# Editing a nanobody against ribosomal protein uL24

The target was bacterial large ribosomal subunit protein uL24: MRLRVGDRVKVITGKDVGQVSRISRVIPKMNKVIVEGVNTARRHQRPQSGTMQGGIIDKDMPIDASNVMIVCEECGPTKVGKRFDDRGKHRVCRKCGGDL

The starting binder was a 126-residue nanobody: EVQLVESGGGVVQPGGSLRLSCAASGFTLSSYAMYWYRQAAGIERELIASIFRKGYKDYVDSVKGRFTISRDNSENTMYLQMNSLRAEDTGLYYCAKDYGSRGGYLGGGGLLADVWGQGTLVTVSS

Structure prediction before any mutation:
């Protein structure tokens, strides 16, 4: 998976299309990511320990990694390129060549 | 030191227009990706428009074609031109500065910003 926690991404399909936010979690095994504020679902949280009241909480649910596009701070939404140098392989913006 | 100040909010009828301003101090506005967010009552802040360092502009579908983000680098000011306003556009509008560094993640809720303005209220009455 080329996406990493902390990447700026744009949602390019689904109910949240057009949202630009940050990846909070990567789930490589399922090719999914969690993007903050995207695909949010209400979940019942059960009470824990004695009289504490549970409630309804918002939880960001995974989306397919193919539903997002990485965002370059310089150029906006972009494709991931690769560069090989003394540090090895690393990600670059295909538009400006800057590190991602 | 680093501040963003929004202005230009007000009450407008459906179909009307408003121009919001975001004056930046303590940093050069064009050196960062900049954003407009809005927040309606009972809803989390929503990113609605972005302008990136090289000038690429992006919008959520609900405002695309009606709102235009722009900036004037000589005045260190960003703008949001809002046309064809609807009742659902009512809310508190914030300008926001991108965090800039990939290691500077500051918190949840889908927010990309480390500096916020105070907000300017837009009311579309119908």
């Amino acid at each position: 998976m080329r996406l990493r926690v902390g990447d700026r991404v744009k949602v390019i399909t689904g109910k949240d299309v057009g949202q630009v936010s940050r990846i909070s979690r990567v789930i490589p095994k399922m090719n999914k990511v969690i993007v903050e504020g995207v695909n949010t679902a209400r979940r019942h949280q059960r009470p824990q320990s004695g009289t504490m009241q549970g409630g309804i909480i918002d939880k960001d649910m995974p989306i397919d990694a193919s539903n997002v596009m990485i965002v370059c701070e310089e150029c906006g939404p972009t494709k991931v390129g690769k560069r090989f140098d003394d540090r090895g392989k690393h990600r670059v913006c295909r538009k400006c060549g800057g590190d991602l | 030191e680093v501040q963003l100040v929004e202005s230009g909010g007000g009450v407008v009828q459906p179909g009307g227009s408003l121009r919001l301003s975001c004056a930046a101090s303590g940093f050069t506005l064009s050196s960062y990706a900049m954003y407009w967010y809005r927040q309606a009552a009972g809803i989390e802040r929503e990113l609605i428009a972005s302008i990136f360092r090289k000038g690429y502009k992006d919008y959520v579908d609900s405002v695309k074609g009606r709102f235009t983000i722009s900036r004037d680098n000589s005045e260190n000011t960003m703008y949001l031109q809002m046309n064809s306003l609807r009742a659902e556009d009512t809310g508190l509008y914030y300008c926001a500065k991108d965090y800039g560094s990939r290691g500077g993640y500051l918190g949840g809720g889908g927010l990309l910003a480390d500096v916020w303005g105070q907000g300017t209220l837009v009311t579309v009455s119908s």

The site lay mostly on the target's strands and mixed charged residues with nonpolar surface. In the binder's second complementarity-determining region (CDR2), Phe52 rested on target Val71, Glu73, Cys75 and Gly76, while Arg53 and Lys54 made backbone hydrogen bonds with target Glu73 and Glu74. Binder Asp58 paired with target Lys10, and framework Leu47 lay against target Val20. CDR3 ran past target Arg8, Ser21, Arg22 and Glu36.

All structures and outcomes here came from computed predictions, not experiments. Residues are numbered sequentially along each chain, not by an antibody scheme. Each round made one edit to the parent, meaning the best binder so far.

1. When aspartate 98 to histidine went into the binder, predicted affinity fell sharply. This CDR3 aspartate had formed a salt bridge with target Arg8, despite lying near the like-charged target Glu73. With histidine, which is mostly neutral, no reliable binding pose emerged. The attraction to Arg8 probably mattered more than the repulsion, and the aspartate stayed.

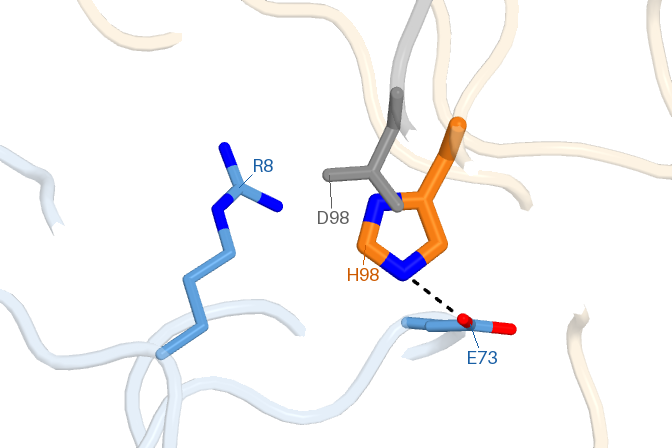
Aspartate 98 to histidine, with the old side chain in gray, the new one in orange, and target Arg8 and Glu73 in blue. These views use one predicted model apiece and draw its polar contacts as dashes; only those that persist from model to model count as bonds in the text.

2. What glycine 109 to lysine did, basically, was leave predicted binding as it was. The glycine backbone, in CDR3, had hydrogen-bonded to target Glu36, whereas lysine only grazed that residue despite its opposite charge. Binder Ser101 gained a backbone hydrogen bond to target Glu73, perhaps offsetting the loss. The edit was not kept.

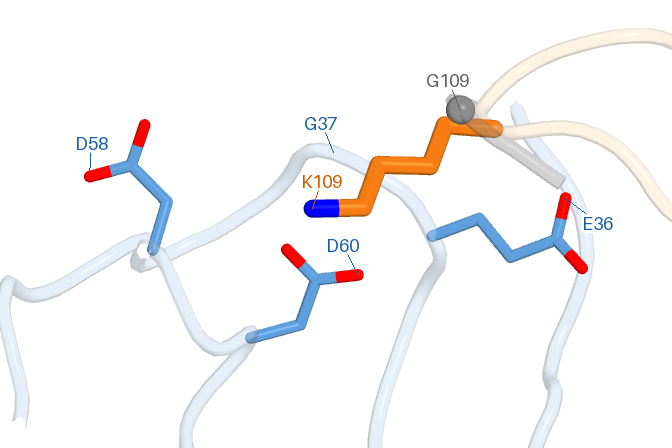
Glycine 109 to lysine, with target Glu36, Gly37, Asp58 and Asp60.

3. Computationally, the binder carrying glycine 100 to arginine bound far less favorably than the parent. This CDR3 glycine had sat lightly against target Arg8 and Glu73, and the edited binder could not be placed with confidence. A long side chain may have lacked room there or disturbed the loop's shape. Glycine was retained.

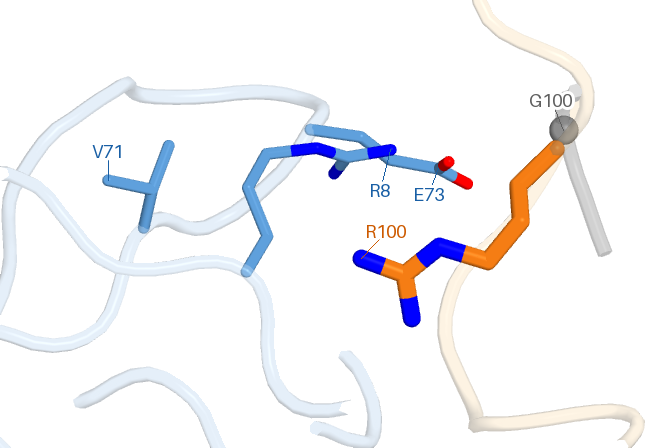
Glycine 100 to arginine, with target Arg8, Val71 and Glu73.

4. With glycine 104 to leucine in the binder, predicted affinity held. Neither residue made a lasting target contact from this part of CDR3, so the added hydrophobic group apparently had nothing to cover. Binder Tyr105 settled against target Gly6, while binder Tyr99 stopped packing against target Arg8. The parent was unchanged.

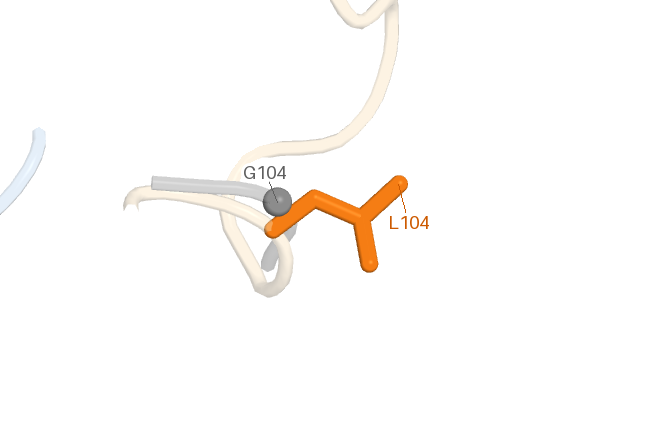
Glycine 104 to leucine, with no target residue near enough to draw.

5. Changing glycine 108 to serine basically left modelled binding where it stood. Both residues only brushed target Glu36 from CDR3. Binder Phe52 picked up target Pro77, but binder Tyr56 let go of target Gly76 and Pro77, and binder Gly110 lost its backbone hydrogen bond to Glu36. The edit was set aside.

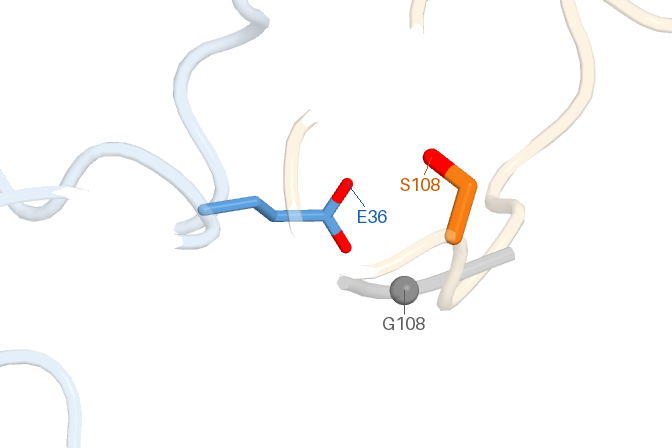
Glycine 108 to serine, with target Glu36.

6. Computationally, the binder carrying tyrosine 105 to serine bound comparably to the parent. The CDR3 tyrosine had no consistent partner on the target, and serine only just reached target Arg22. The aromatic ring therefore seemed to contribute little in this setting. The starting design remained the parent.

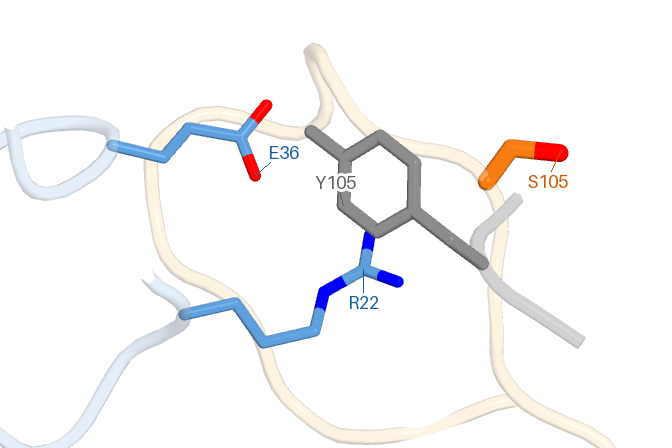
Tyrosine 105 to serine, with target Arg22 and Glu36.

7. When tyrosine 99 to proline went into the binder, predicted affinity rose. The CDR3 tyrosine had hydrogen-bonded to the backbone of target Gly6 and to target Arg8 and Arg22, also packing against both arginines. Proline merely skimmed Arg22. However, binder Ser101 and Gly108 gained backbone hydrogen bonds to target Glu73 and Glu36, respectively, and binder Tyr105 met target Gly6. Removing the bulky ring may have let the rest of the loop sit better. This design became the parent.

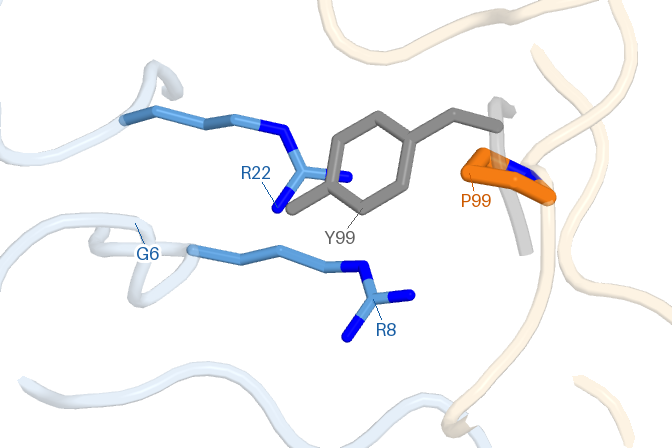
Tyrosine 99 to proline, with target Gly6, Arg8 and Arg22.

8. What lysine 57 to arginine did was leave predicted binding about level. The edit preserved the positive charge at a CDR2 position where neither residue steadily engaged the target. Nearby, binder Phe52 gained target Pro77 as binder Tyr56 lost target Gly76 and Pro77. The edit was not carried forward.

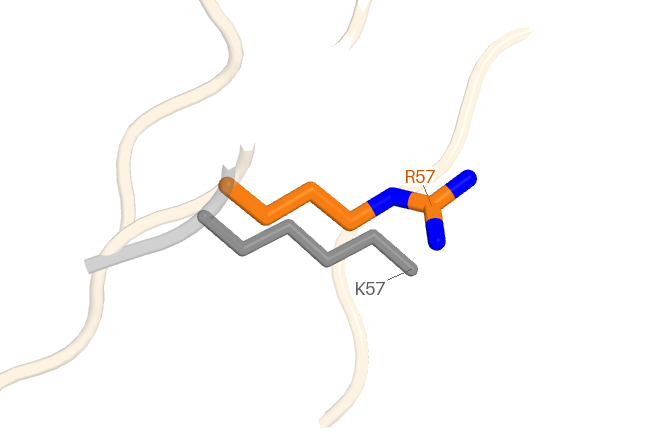
Lysine 57 to arginine, with no target residue near enough to draw.

9. In the computation, the binder carrying glycine 100 to lysine bound much worse than the parent. Glycine's light touch on target Arg8 and Glu73 gave way to a complex with no dependable arrangement. As with arginine, crowding or a distorted CDR3 backbone was plausible, although these two edits could not separate size from charge. The edit was dropped.

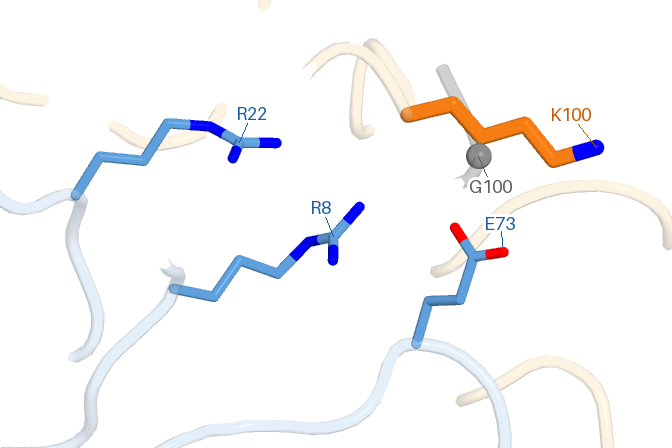
Glycine 100 to lysine, with target Arg8, Arg22 and Glu73.

10. Once aspartate 58 to tyrosine was put into the binder, predicted affinity fell. The CDR2 aspartate had made a salt bridge with target Lys10. Tyrosine instead lay against target Lys10 and Val20 and hydrogen-bonded to the backbone of target Gly18. These new contacts apparently could not replace the charge pair, so aspartate stayed.

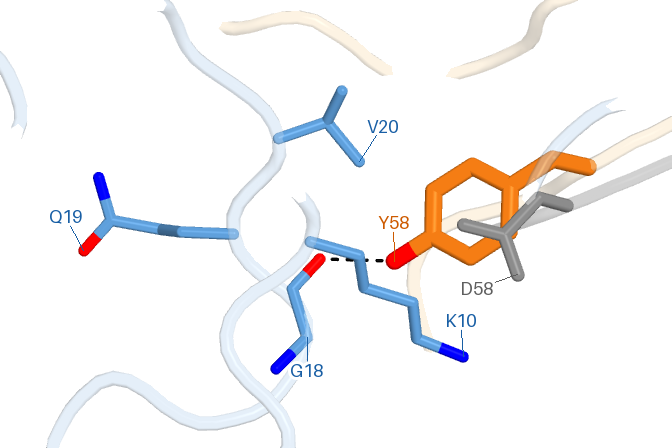
Aspartate 58 to tyrosine, with target Lys10, Gly18, Gln19 and Val20.

11. What phenylalanine 52 to alanine did was greatly reduce predicted binding. The CDR2 ring had covered target Val71, Glu73, Cys75 and Gly76, and without it the binder found no convincing pose. Alanine's methyl group was presumably far too small to cover that surface. The parent kept its phenylalanine.

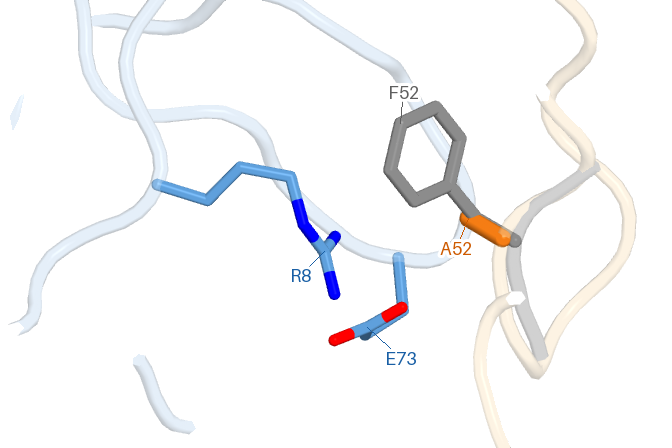
Phenylalanine 52 to alanine, with the old binder overlaid on the new pose beside target Arg8 and Glu73.

12. Computationally, the binder carrying aspartate 98 to tyrosine compared very poorly with the parent. The CDR3 aspartate had both packed against target Arg8 and formed a salt bridge with it, while tyrosine left the pose uncertain. Histidine and tyrosine each removed the negative charge and added a ring, so either change could have been responsible. The edit was discarded.

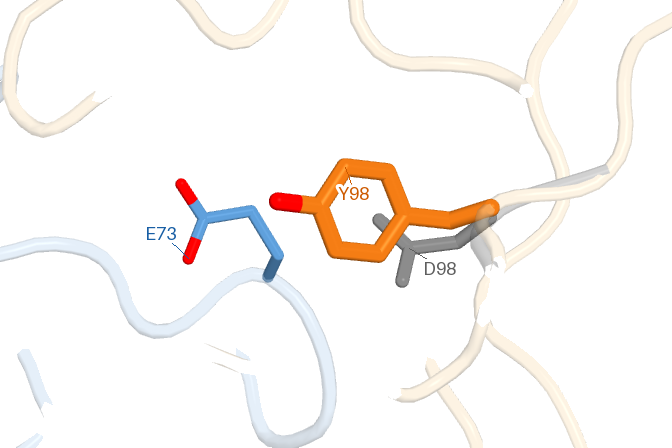
Aspartate 98 to tyrosine, with the old binder overlaid on the new pose beside target Glu73.

13. When serine 101 to arginine entered the binder, predicted affinity held steady. This CDR3 position kept its backbone hydrogen bond to target Glu73, and arginine added a hydrogen bond to the backbone of target Asp99. The cost of fixing a long, flexible side chain in place may have cancelled the gain. The parent stayed as it was.

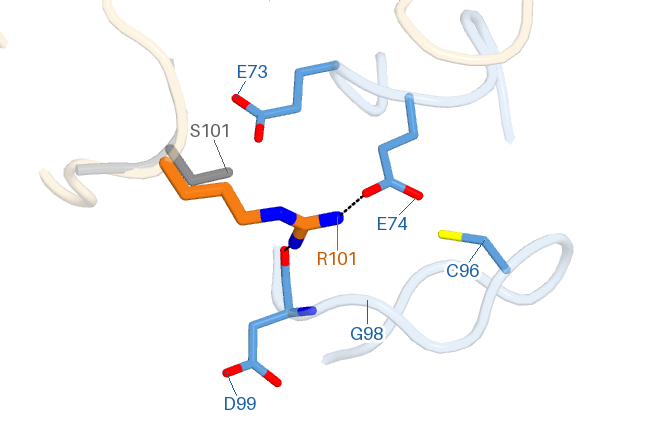
Serine 101 to arginine, with target Glu73, Glu74, Cys96 and Asp99.

14. The effect of aspartate 58 to arginine was to cut predicted binding severely. The edit put a positive charge where CDR2 had paired with target Lys10, and no trustworthy pose resulted. Together with the tyrosine edit, this suggested a preference for an acid: removing the charge hurt, and reversing it hurt more. Aspartate was retained.

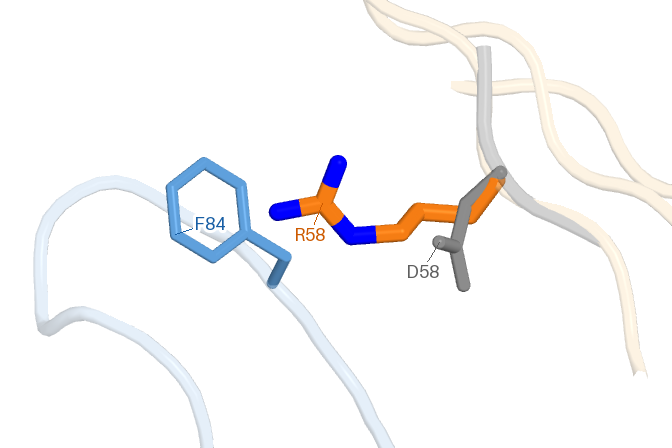
Aspartate 58 to arginine, with the old binder overlaid on the new pose and target Phe84 drawn.

15. Computationally, the binder carrying glycine 110 to methionine bound more favorably than the parent. The CDR3 glycine had made backbone hydrogen bonds to target Ser21 and Glu36, whereas methionine only grazed Glu36. Binder Leu112 gained packing against target Arg8, and binder Lys54 lost its packing against target Cys75. These contacts did not clearly explain the improvement. The new parent carried both Pro99 and Met110.

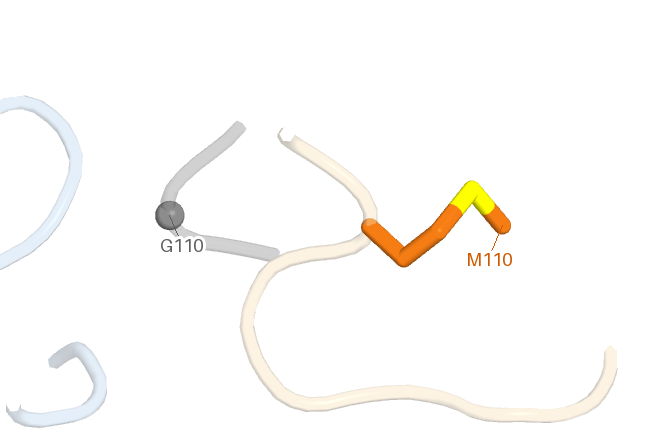
Glycine 110 to methionine, with the old binder overlaid on the new pose and no target residue near enough to draw.

16. When proline 99 to valine went into the binder, predicted affinity rose greatly. Proline had skimmed target Arg22, and valine touched target Arg8 and Arg22 only lightly. Binder Phe52 gained packing against target Cys75 and Pro77, while binder Tyr56 lost Pro77 and binder Asp98 lost a salt bridge to Arg22. Valine is compact but lacks proline's backbone ring, so it may have spared CDR3 both tyrosine's bulk and proline's constraint. This design became the parent.

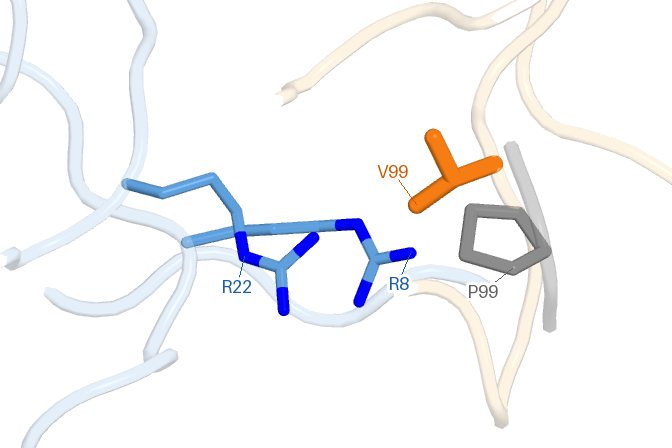
Proline 99 to valine, with target Arg8 and Arg22.

17. What phenylalanine 52 to valine did was weaken modelled binding by a wide margin. The CDR2 ring had spanned target Val71, Glu73, Cys75, Gly76 and Pro77, but valine reached only Glu73. Binder Leu47 lost its contacts with target Gln19, and binder Arg53 lost its backbone hydrogen bond with target Glu74. Binder Tyr56 gained target Gly76 and Pro77, and binder Tyr35 hydrogen-bonded to target Arg8, without making up the difference. Like alanine, valine seemed too small, and it was not kept.

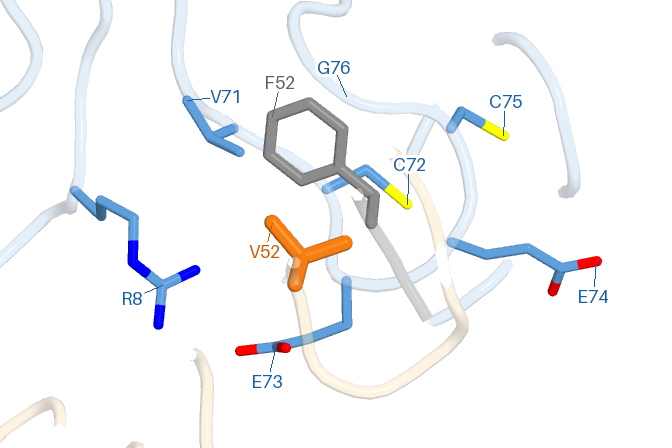
Phenylalanine 52 to valine, with target Arg8 and the stretch from Val71 to Gly76.

18. Computationally, the binder carrying glycine 100 to serine bound far less well than the parent. In this parent, the CDR3 glycine made a backbone hydrogen bond to target Arg8, whereas serine held no lasting contact. Binder Ser101 lost its hydrogen bond to target Glu73, and binder Leu112 came off target Arg22, although binder Val99 and Tyr56 gained packing against target Arg22 and Pro77, respectively. Since even a small, neutral side chain fared badly, the position probably needed glycine's minimal size or backbone freedom. The edit was dropped.

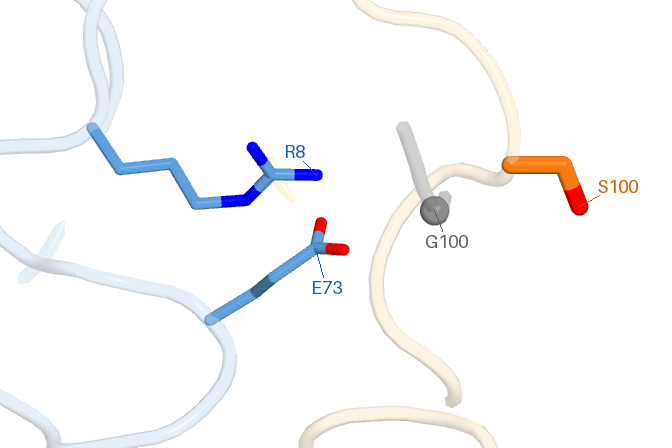
Glycine 100 to serine, with target Arg8 and Glu73.

The best design came from round 16 and differed from the start by tyrosine 99 to valine and glycine 110 to methionine. It was predicted to bind far better than the starting nanobody, with a confidently modelled interface. In that complex, binder Met110 packed against target Gly6 and Arg22 and made a backbone hydrogen bond to target Glu36.

Its sequence was: EVQLVESGGGVVQPGGSLRLSCAASGFTLSSYAMYWYRQAAGIERELIASIFRKGYKDYVDSVKGRFTISRDNSENTMYLQMNSLRAEDTGLYYCAKDVGSRGGYLGGGMLLADVWGQGTLVTVSS

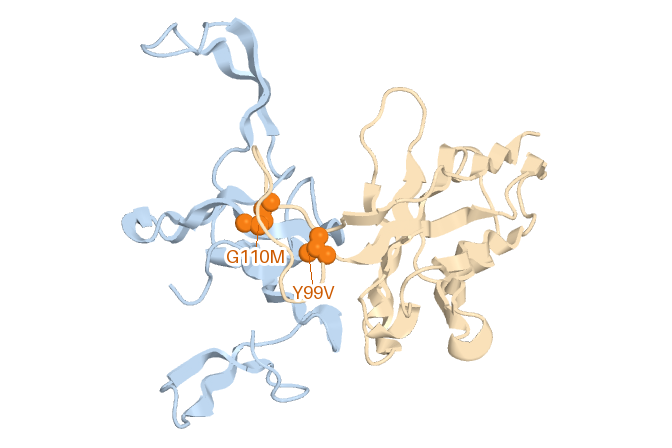
The whole final complex, with the target in pale blue, the binder in pale orange, and binder Val99 and Met110 as orange spheres.

Against this target, the predictions favored a binder with a broad aromatic side chain, Phe52, over the target surface from Val71 to Pro77. They also favored small acidic side chains at binder positions 58 and 98, facing target Lys10 and Arg8. Binder Arg53 and Lys54 supplied backbone hydrogen bonds along target Glu73 and Glu74, and binder Leu47 and Leu112 covered target Val20, although no edit tested these positions.

Within CDR3, the predictions favored a compact valine at 99, glycine at 100 and methionine at 110, probably because of how the whole loop fitted. They argued against shrinking Phe52, replacing either aspartate with a neutral or positive residue, or adding a side chain at position 100. The edits tried at binder positions 57, 101, 104, 105, 108 and 109 made little predicted difference, and extra contacts at an edited residue were no guarantee of a better design.